Nanobody mutations against a SnoaL-like domain-containing protein

The target is a SnoaL-like domain-containing protein: MDPTRAAVEAHWRTSESGDSEAEHAIYSDDAILDYPQSGERFRGRTTIAAQRGGHPAERDFTVLRIVGSGNLWVSECIITYDGVPTYSVSVMEFAQEKVVHETQYFATTFGAPAWRIAIAEPMPGRRIEKA

The starting nanobody, numbered sequentially along its chain: QVQLQESGGGLVQPGSSLRLSCAASGFTFKDTNMHWVRQAPGKGPEWVSSIYAKRGKINYATSVKGRFSISRDNPSKTLYLQMNSLRPEDSAVYYCAAIFRIPGSSGDDFIEYRGQGTQVTVSS

Co-folded model of the target and the binder:
Amino acid sequence: MDPTRAAVEAHWRTSESGDSEAEHAIYSDDAILDYPQSGERFRGRTTIAAQRGGHPAERDFTVLRIVGSGNLWVSECIITYDGVPTYSVSVMEFAQEKVVHETQYFATTFGAPAWRIAIAEPMPGRRIEKA
Amino acid sequence: QVQLQESGGGLVQPGSSLRLSCAASGFTFKDTNMHWVRQAPGKGPEWVSSIYAKRGKINYATSVKGRFSISRDNPSKTLYLQMNSLRPEDSAVYYCAAIFRIPGSSGDDFIEYRGQGTQVTVSS
């Protein structure tokens, strides 16, 4: 297994188990985490860990896919917040085997709108959630 | 009405232990995520630890991990913080917080209630 892929997998596993030190070991000391949807930037591993550890809701993680090579890796996850699902995409840029920049997007679920429901088919193992 | 009352603070020497308690009423304690936050004079609030209701996960701030232990007793509606190996930088007013997710919101909207706090002073 690619060592970088293994590190990304370990990051999500330790996020799920709540081991904050292990979860954040993937980051360089001065790593940047960006949330483009809110315009927030968190500078440094310590700040990244603090804002995640204090989250009001209980987080649970399901990894849907990890894709990447070299120094660029993308993880697709479902993160539940007290059981409420949010889809996330984490884009991780590596240098010297550590994440130096992560960009993370979050999307709440939404129902399929009526105007296109007749031309959609459900994803495998899924049901279309009408609006 | 949500009520939270912290107790168990005091003046102690470095290396000492204290156990804080938080008596809760006016809500379904067993279903509520609970947290400890502290605030030192002239500083902003600092998150300390969380204990979650649904799966029972526990998180600690890096500064206290390995020294502090959060727990809850749902029948008595009481939250605890066991503080060991206390240091002068742990001196603060400690607050118990109950944080509720607002139902029907599409975002992560939360309402926080906290008590009046209990003073912990660690001096050499």

All structures and binding changes here are computed predictions, not measurements.

Design 1 carries Tyr52→Asn in the binder's CDR2. Tyr52 hydrogen-bonds to the backbone of target His55 and rests against Ala57 and Glu58 in the same target loop. Would you expect this mutation to loosen the binder's hold?

Result: Yes, the predicted hold loosens sharply, and no reliable binding position emerges. Asparagine is probably too short to replace the ring's contacts. The starting sequence remains the working design.

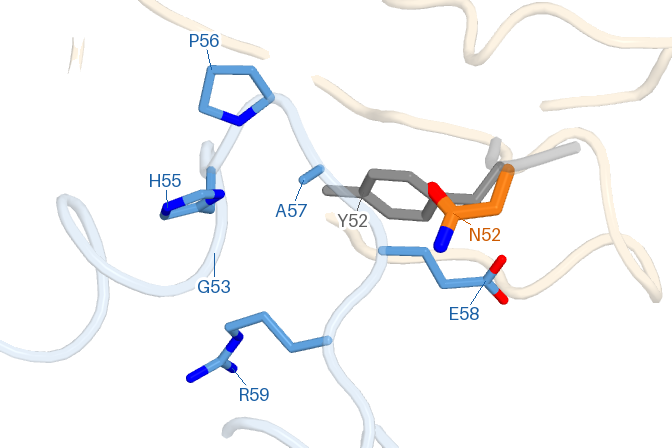
Tyr52→Asn overlaid on the earlier pose near target His55, Ala57 and Glu58, with the old side chain gray, the new one orange and target residues blue. The close-ups each come from a single predicted structure, whose polar contacts are dashed; the text follows the consensus of the predictions, so the two can differ.

Design 2 pairs Tyr52→Asn with Arg55→Tyr, also in CDR2. Arg55 forms salt bridges with target Glu16 and Asp60, and its backbone bonds to target Glu58. Is the interaction likely to be reinforced?

Result: No, it is likely to be severely undermined, and the binder's placement is uncertain. Asn52 is damaging alone, so the effect of Tyr55 cannot be separated.

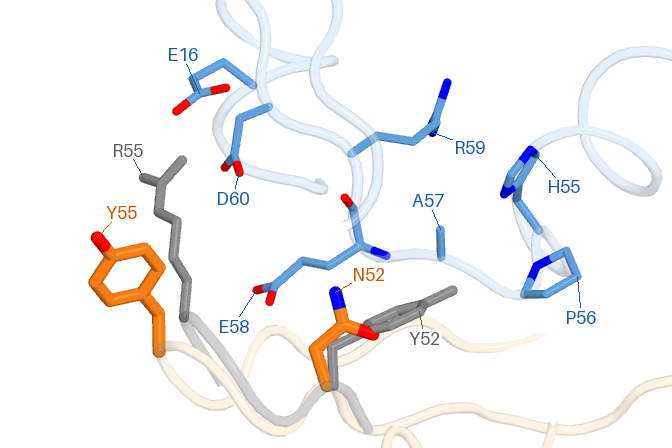
Tyr52→Asn and Arg55→Tyr overlaid on the earlier pose near target Glu16, Glu58 and Asp60.

Design 3 makes Lys54→Arg in CDR2, where Lys54 bonds to target Glu58 through its backbone. Might this variant be expected to bind more poorly?

Result: No; it is predicted to bind better and becomes the working design. Arg54 keeps the backbone bond and also lies against target loop residues Asp82 and Gly83. Its broad, positive tip probably suits this acidic spot.

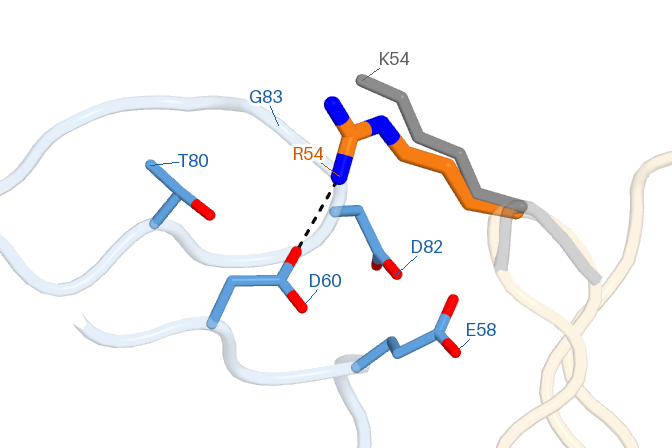
Lys54→Arg beside target Glu58, Asp82 and Gly83.

Design 4 makes Tyr52→Leu, replacing the ring that meets target His55, Ala57 and Glu58. Would you expect the hold to loosen?

Result: Yes, the modelled hold is far weaker, with no dependable pose. Since neither leucine nor asparagine substitutes, the site seems to need tyrosine's ring, its hydrogen bond, or both.

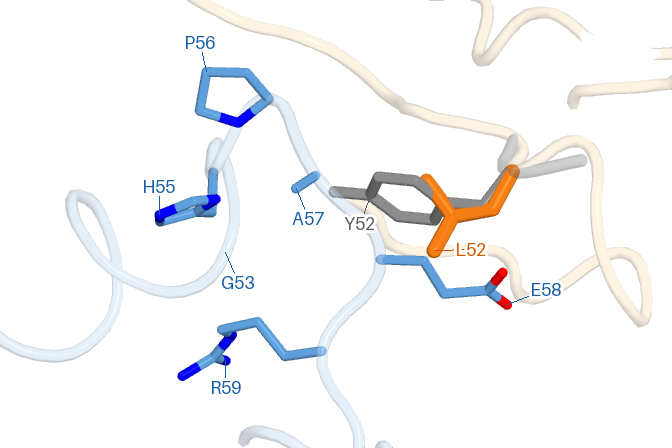
Tyr52→Leu overlaid on the earlier pose near target His55, Ala57 and Glu58.

Design 5 combines Asn33→Tyr in CDR1 with Arg54→Leu. Asn33 hydrogen-bonds to the target's Asp82 and Pro56 backbone, while Arg54 touches target Glu58, Asp82 and Gly83. Is this pair likely to reinforce the interaction?

Result: No, the predicted interaction is greatly undermined, leaving no trustworthy contacts to inspect. Removing polar partners of target Asp82 may be responsible, though neither mutation is isolated.

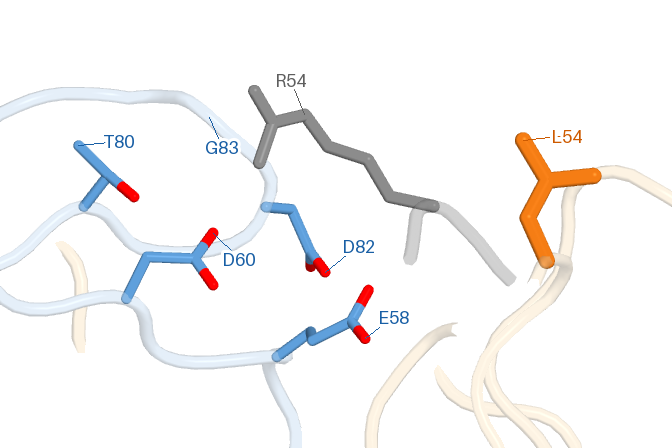
Arg54→Leu overlaid on the earlier pose near target Glu58, Asp82 and Gly83.

Design 6 carries Arg54→Ala and Arg55→Val. Between them, these arginines contact target Glu16, Glu58, Asp60, Asp82 and Gly83. Might this variant bind more poorly?

Result: Yes, much poorer binding is expected, and the binder cannot be placed with confidence. Short, neutral side chains probably lack the reach and charge this acidic surface favors.

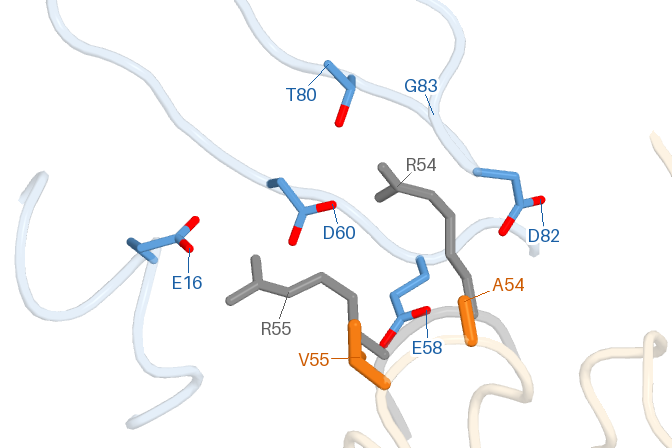
Arg54→Ala and Arg55→Val overlaid on the earlier pose near target Glu16, Asp60 and Asp82.

Design 7 makes Asn33→Arg and Arg54→Asn, exchanging residues that both contact target Asp82. Would you expect the swap to loosen the hold?

Result: Yes, the computed hold loosens greatly, with no clear binding position. Arginine may crowd position 33, or asparagine may fall short at 54.

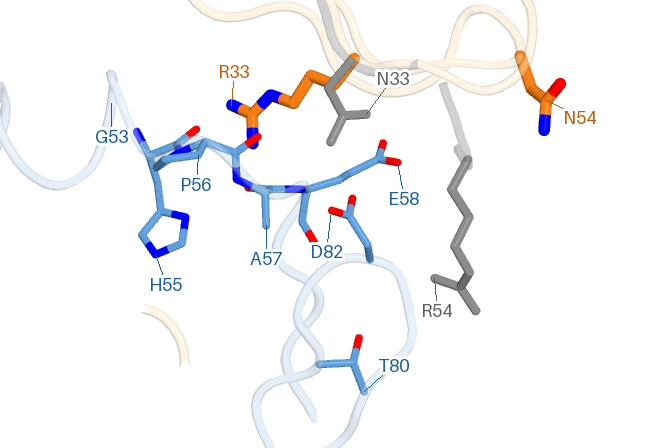
Asn33→Arg and Arg54→Asn overlaid on the earlier pose near target Pro56, Glu58 and Asp82.

Design 8 joins Lys57→Asn in CDR2 to Gly107→Val in CDR3. Lys57 forms salt bridges with target Glu16 and Asp60, bonds to the target backbone at Glu16 and Arg59, and contacts Glu58. Gly107 has no consistent partner. Is the interaction likely to be reinforced?

Result: No, it is predicted to be undermined. Asn57 engages only target Glu58, Val107 grazes target His55, and binder Asn59 loses its bond to the backbone of target Gly53. The missing salt bridges are a plausible cause.

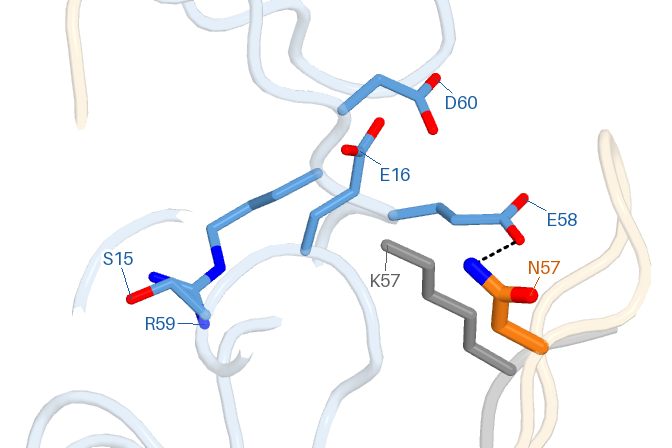
Lys57→Asn beside target Glu16, Glu58 and Asp60.

Design 9 makes Gly107→Phe and Phe110→Tyr in CDR3. Gly107 makes no lasting contact, while Phe110 sits against target Pro56. Might poorer binding be expected?

Result: No; predicted binding improves, and both mutations enter the working design. Phe107 nestles against target Tyr81, Thr86, Phe106 and Thr108, and Tyr110 stays on target Pro56. Covering this partly aromatic patch probably helps, although the mutations are not tested separately. Binder Asn59 again loses its bond, which therefore seems dispensable.

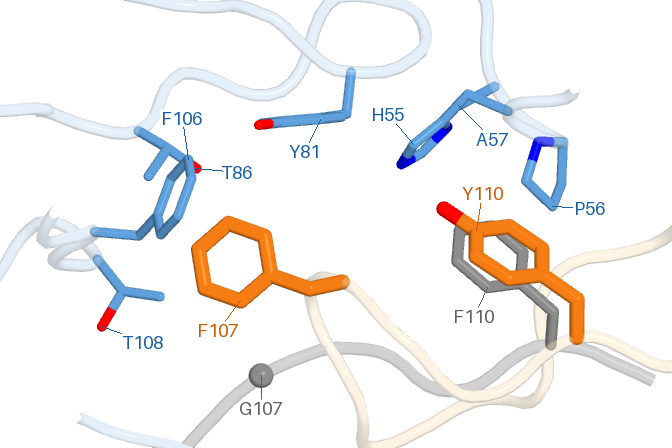
Gly107→Phe and Phe110→Tyr beside target Pro56, Tyr81, Thr86, Phe106 and Thr108.

Design 10 makes Asn33→Asp, altering the residue that bonds to the target's Pro56 backbone and Asp82. Would you expect a looser hold?

Result: Yes, the predicted hold is far looser, and no convincing pose remains. Aspartate matches asparagine in size, but its side chain cannot donate hydrogen bonds and probably repels target Asp82.

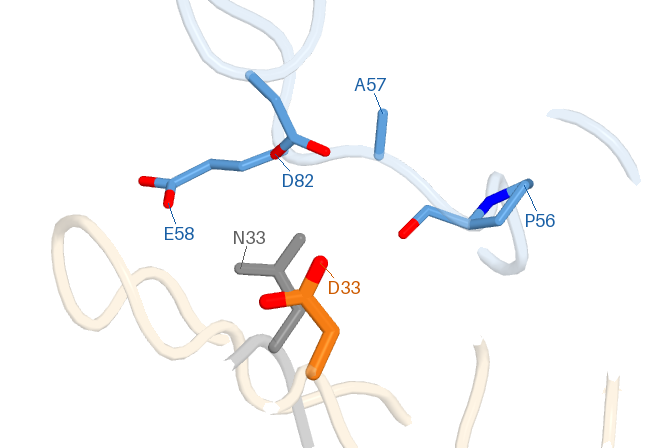
Asn33→Asp overlaid on the earlier pose near target Pro56 and Asp82.

Design 11 makes Lys57→Tyr, replacing the lysine that pairs with target Glu16 and Asp60. Is this likely to reinforce the interaction?

Result: No, the modelled interaction is badly undermined. Tyr57 bonds to the backbone of target Glu16 and lies against Glu16, Ser17 and Glu58, but forms no salt bridges. Binder Arg54 also loses target Asp82 and Gly83, and binder Gly56 loses its bond to target Glu58. Lysine's charge may help seat the whole loop.

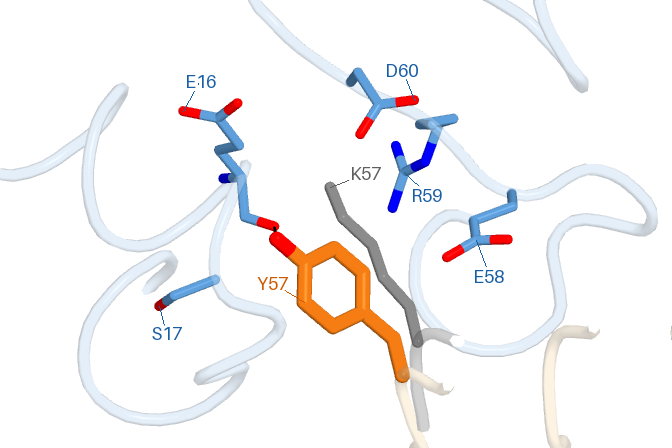
Lys57→Tyr beside target Glu16, Ser17, Glu58 and Asp60.

Design 12 combines Ala53→Asn in CDR2 with Ile99→Tyr in CDR3. Ala53 only brushes target Glu58, and Ile99 rests on target Pro56. Might this variant bind more poorly?

Result: No; better binding is expected, and this becomes the working design. Both new residues keep the same partners, so their own contacts do not explain the gain. Binder Asp108 and Tyr110 now meet target His55, Asp108 with a hydrogen bond, while framework Lys65 loses its salt bridge to target Asp19. CDR3 may settle more favorably.

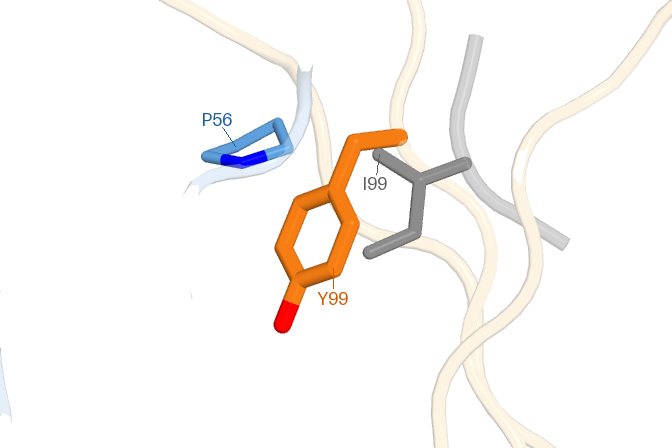
Ile99→Tyr beside target Pro56.

Design 13 carries Ser50→Asp in CDR2 and Phe107→Tyr. Ser50 skims target helix residues Gly53 and Gly54, while Phe107 covers target Tyr81, Thr86, Phe106 and Thr108. Would you expect these mutations to loosen the hold?

Result: Yes, the computed hold loosens. Tyr107 gains a hydrogen bond to target Tyr81 but leaves the threonines, Asp50 makes only glancing contact, and binder Tyr110 loses target His55. The cost may come from reduced packing or from placing an unpaired charge at the interface.

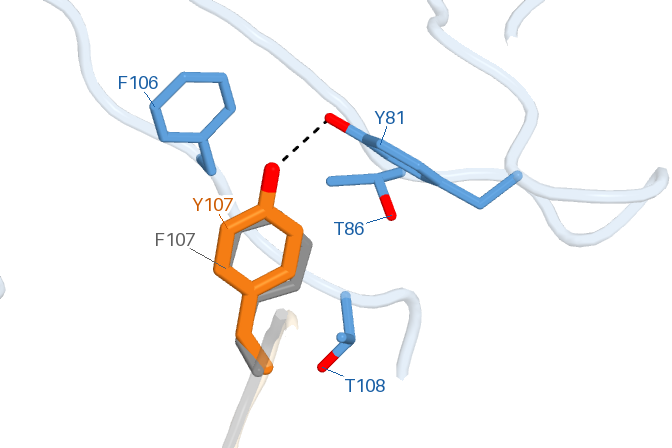
Phe107→Tyr beside target Tyr81, Thr86, Phe106 and Thr108.

Design 14 makes Tyr52→Glu and Phe107→Asn. Tyr52 lies along the target loop from His55 to Glu58, and Phe107 on the patch around target Tyr81. Is the interaction likely to be reinforced?

Result: No, it is predicted to be severely undermined, with the binder's position unresolved. Both aromatic rings are gone, and Glu52 may also repel target Glu58.

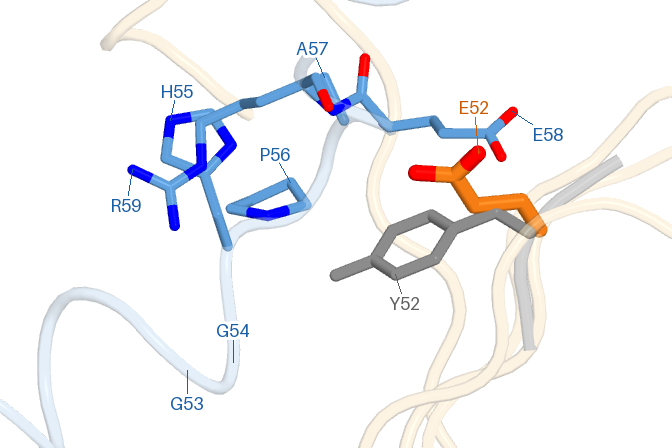
Tyr52→Glu overlaid on the earlier pose near target His55, Ala57 and Glu58.

Design 15 pairs Lys57→Arg with Asp108→Pro in CDR3. Lys57 bridges target Glu16 and Asp60, and Asp108 bonds to target His55. Might this variant be expected to bind more poorly?

Result: Yes, poorer binding is expected. Arg57 keeps the salt bridge to target Asp60 but trades the one with Glu16 for Glu58. Pro108 touches target Tyr81 instead of His55, and binder Phe107 loses target Thr86. Either the shifted charge pairing or the altered CDR3 could be responsible.

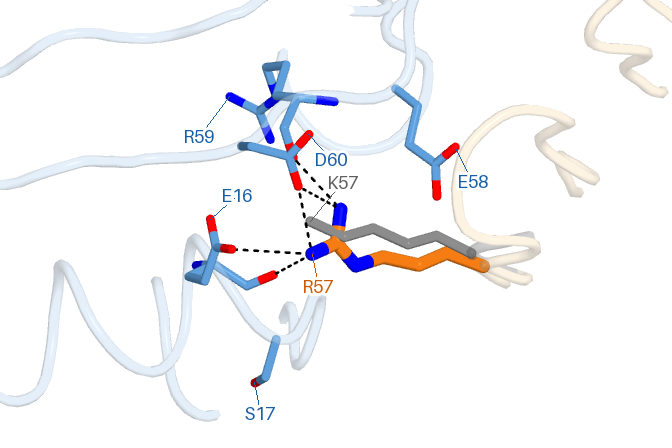
Lys57→Arg beside target Glu16, Glu58 and Asp60.

The best overall is design 12, carrying Ala53→Asn, Lys54→Arg, Ile99→Tyr, Gly107→Phe and Phe110→Tyr. Its interface is confidently modelled, and it is predicted to bind far better than the starting nanobody.

Its sequence: QVQLQESGGGLVQPGSSLRLSCAASGFTFKDTNMHWVRQAPGKGPEWVSSIYNRRGKINYATSVKGRFSISRDNPSKTLYLQMNSLRPEDSAVYYCAAYFRIPGSSFDDYIEYRGQGTQVTVSS

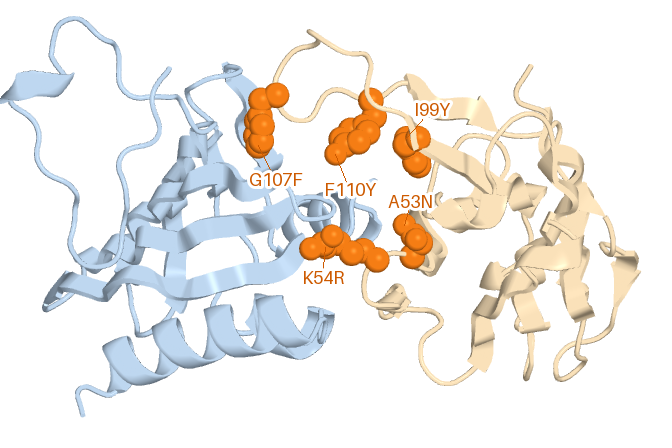
The final complex, with the target pale blue, the binder pale orange and side chains that differ from the start as orange spheres.

The predictions favor a binder that grips the target's His55–Glu58 loop with Tyr52 and Asn33, where even the similarly sized aspartate is costly. They also favor a positive CDR2, with Arg54 reaching target Asp82, Arg55 pairing with target Asp60, and Lys57 bridging target Glu16 and Asp60. In CDR3, where the evidence comes from paired mutations, they favor tyrosines at 99 and 110 against target Pro56, Asp108 beside target His55, and phenylalanine at 107 on the patch around target Tyr81 and Phe106. They argue against removing the ring at binder position 52, putting a charged or bulky residue at 33, stripping positive charge from CDR2 and, more tentatively, making 107 more polar.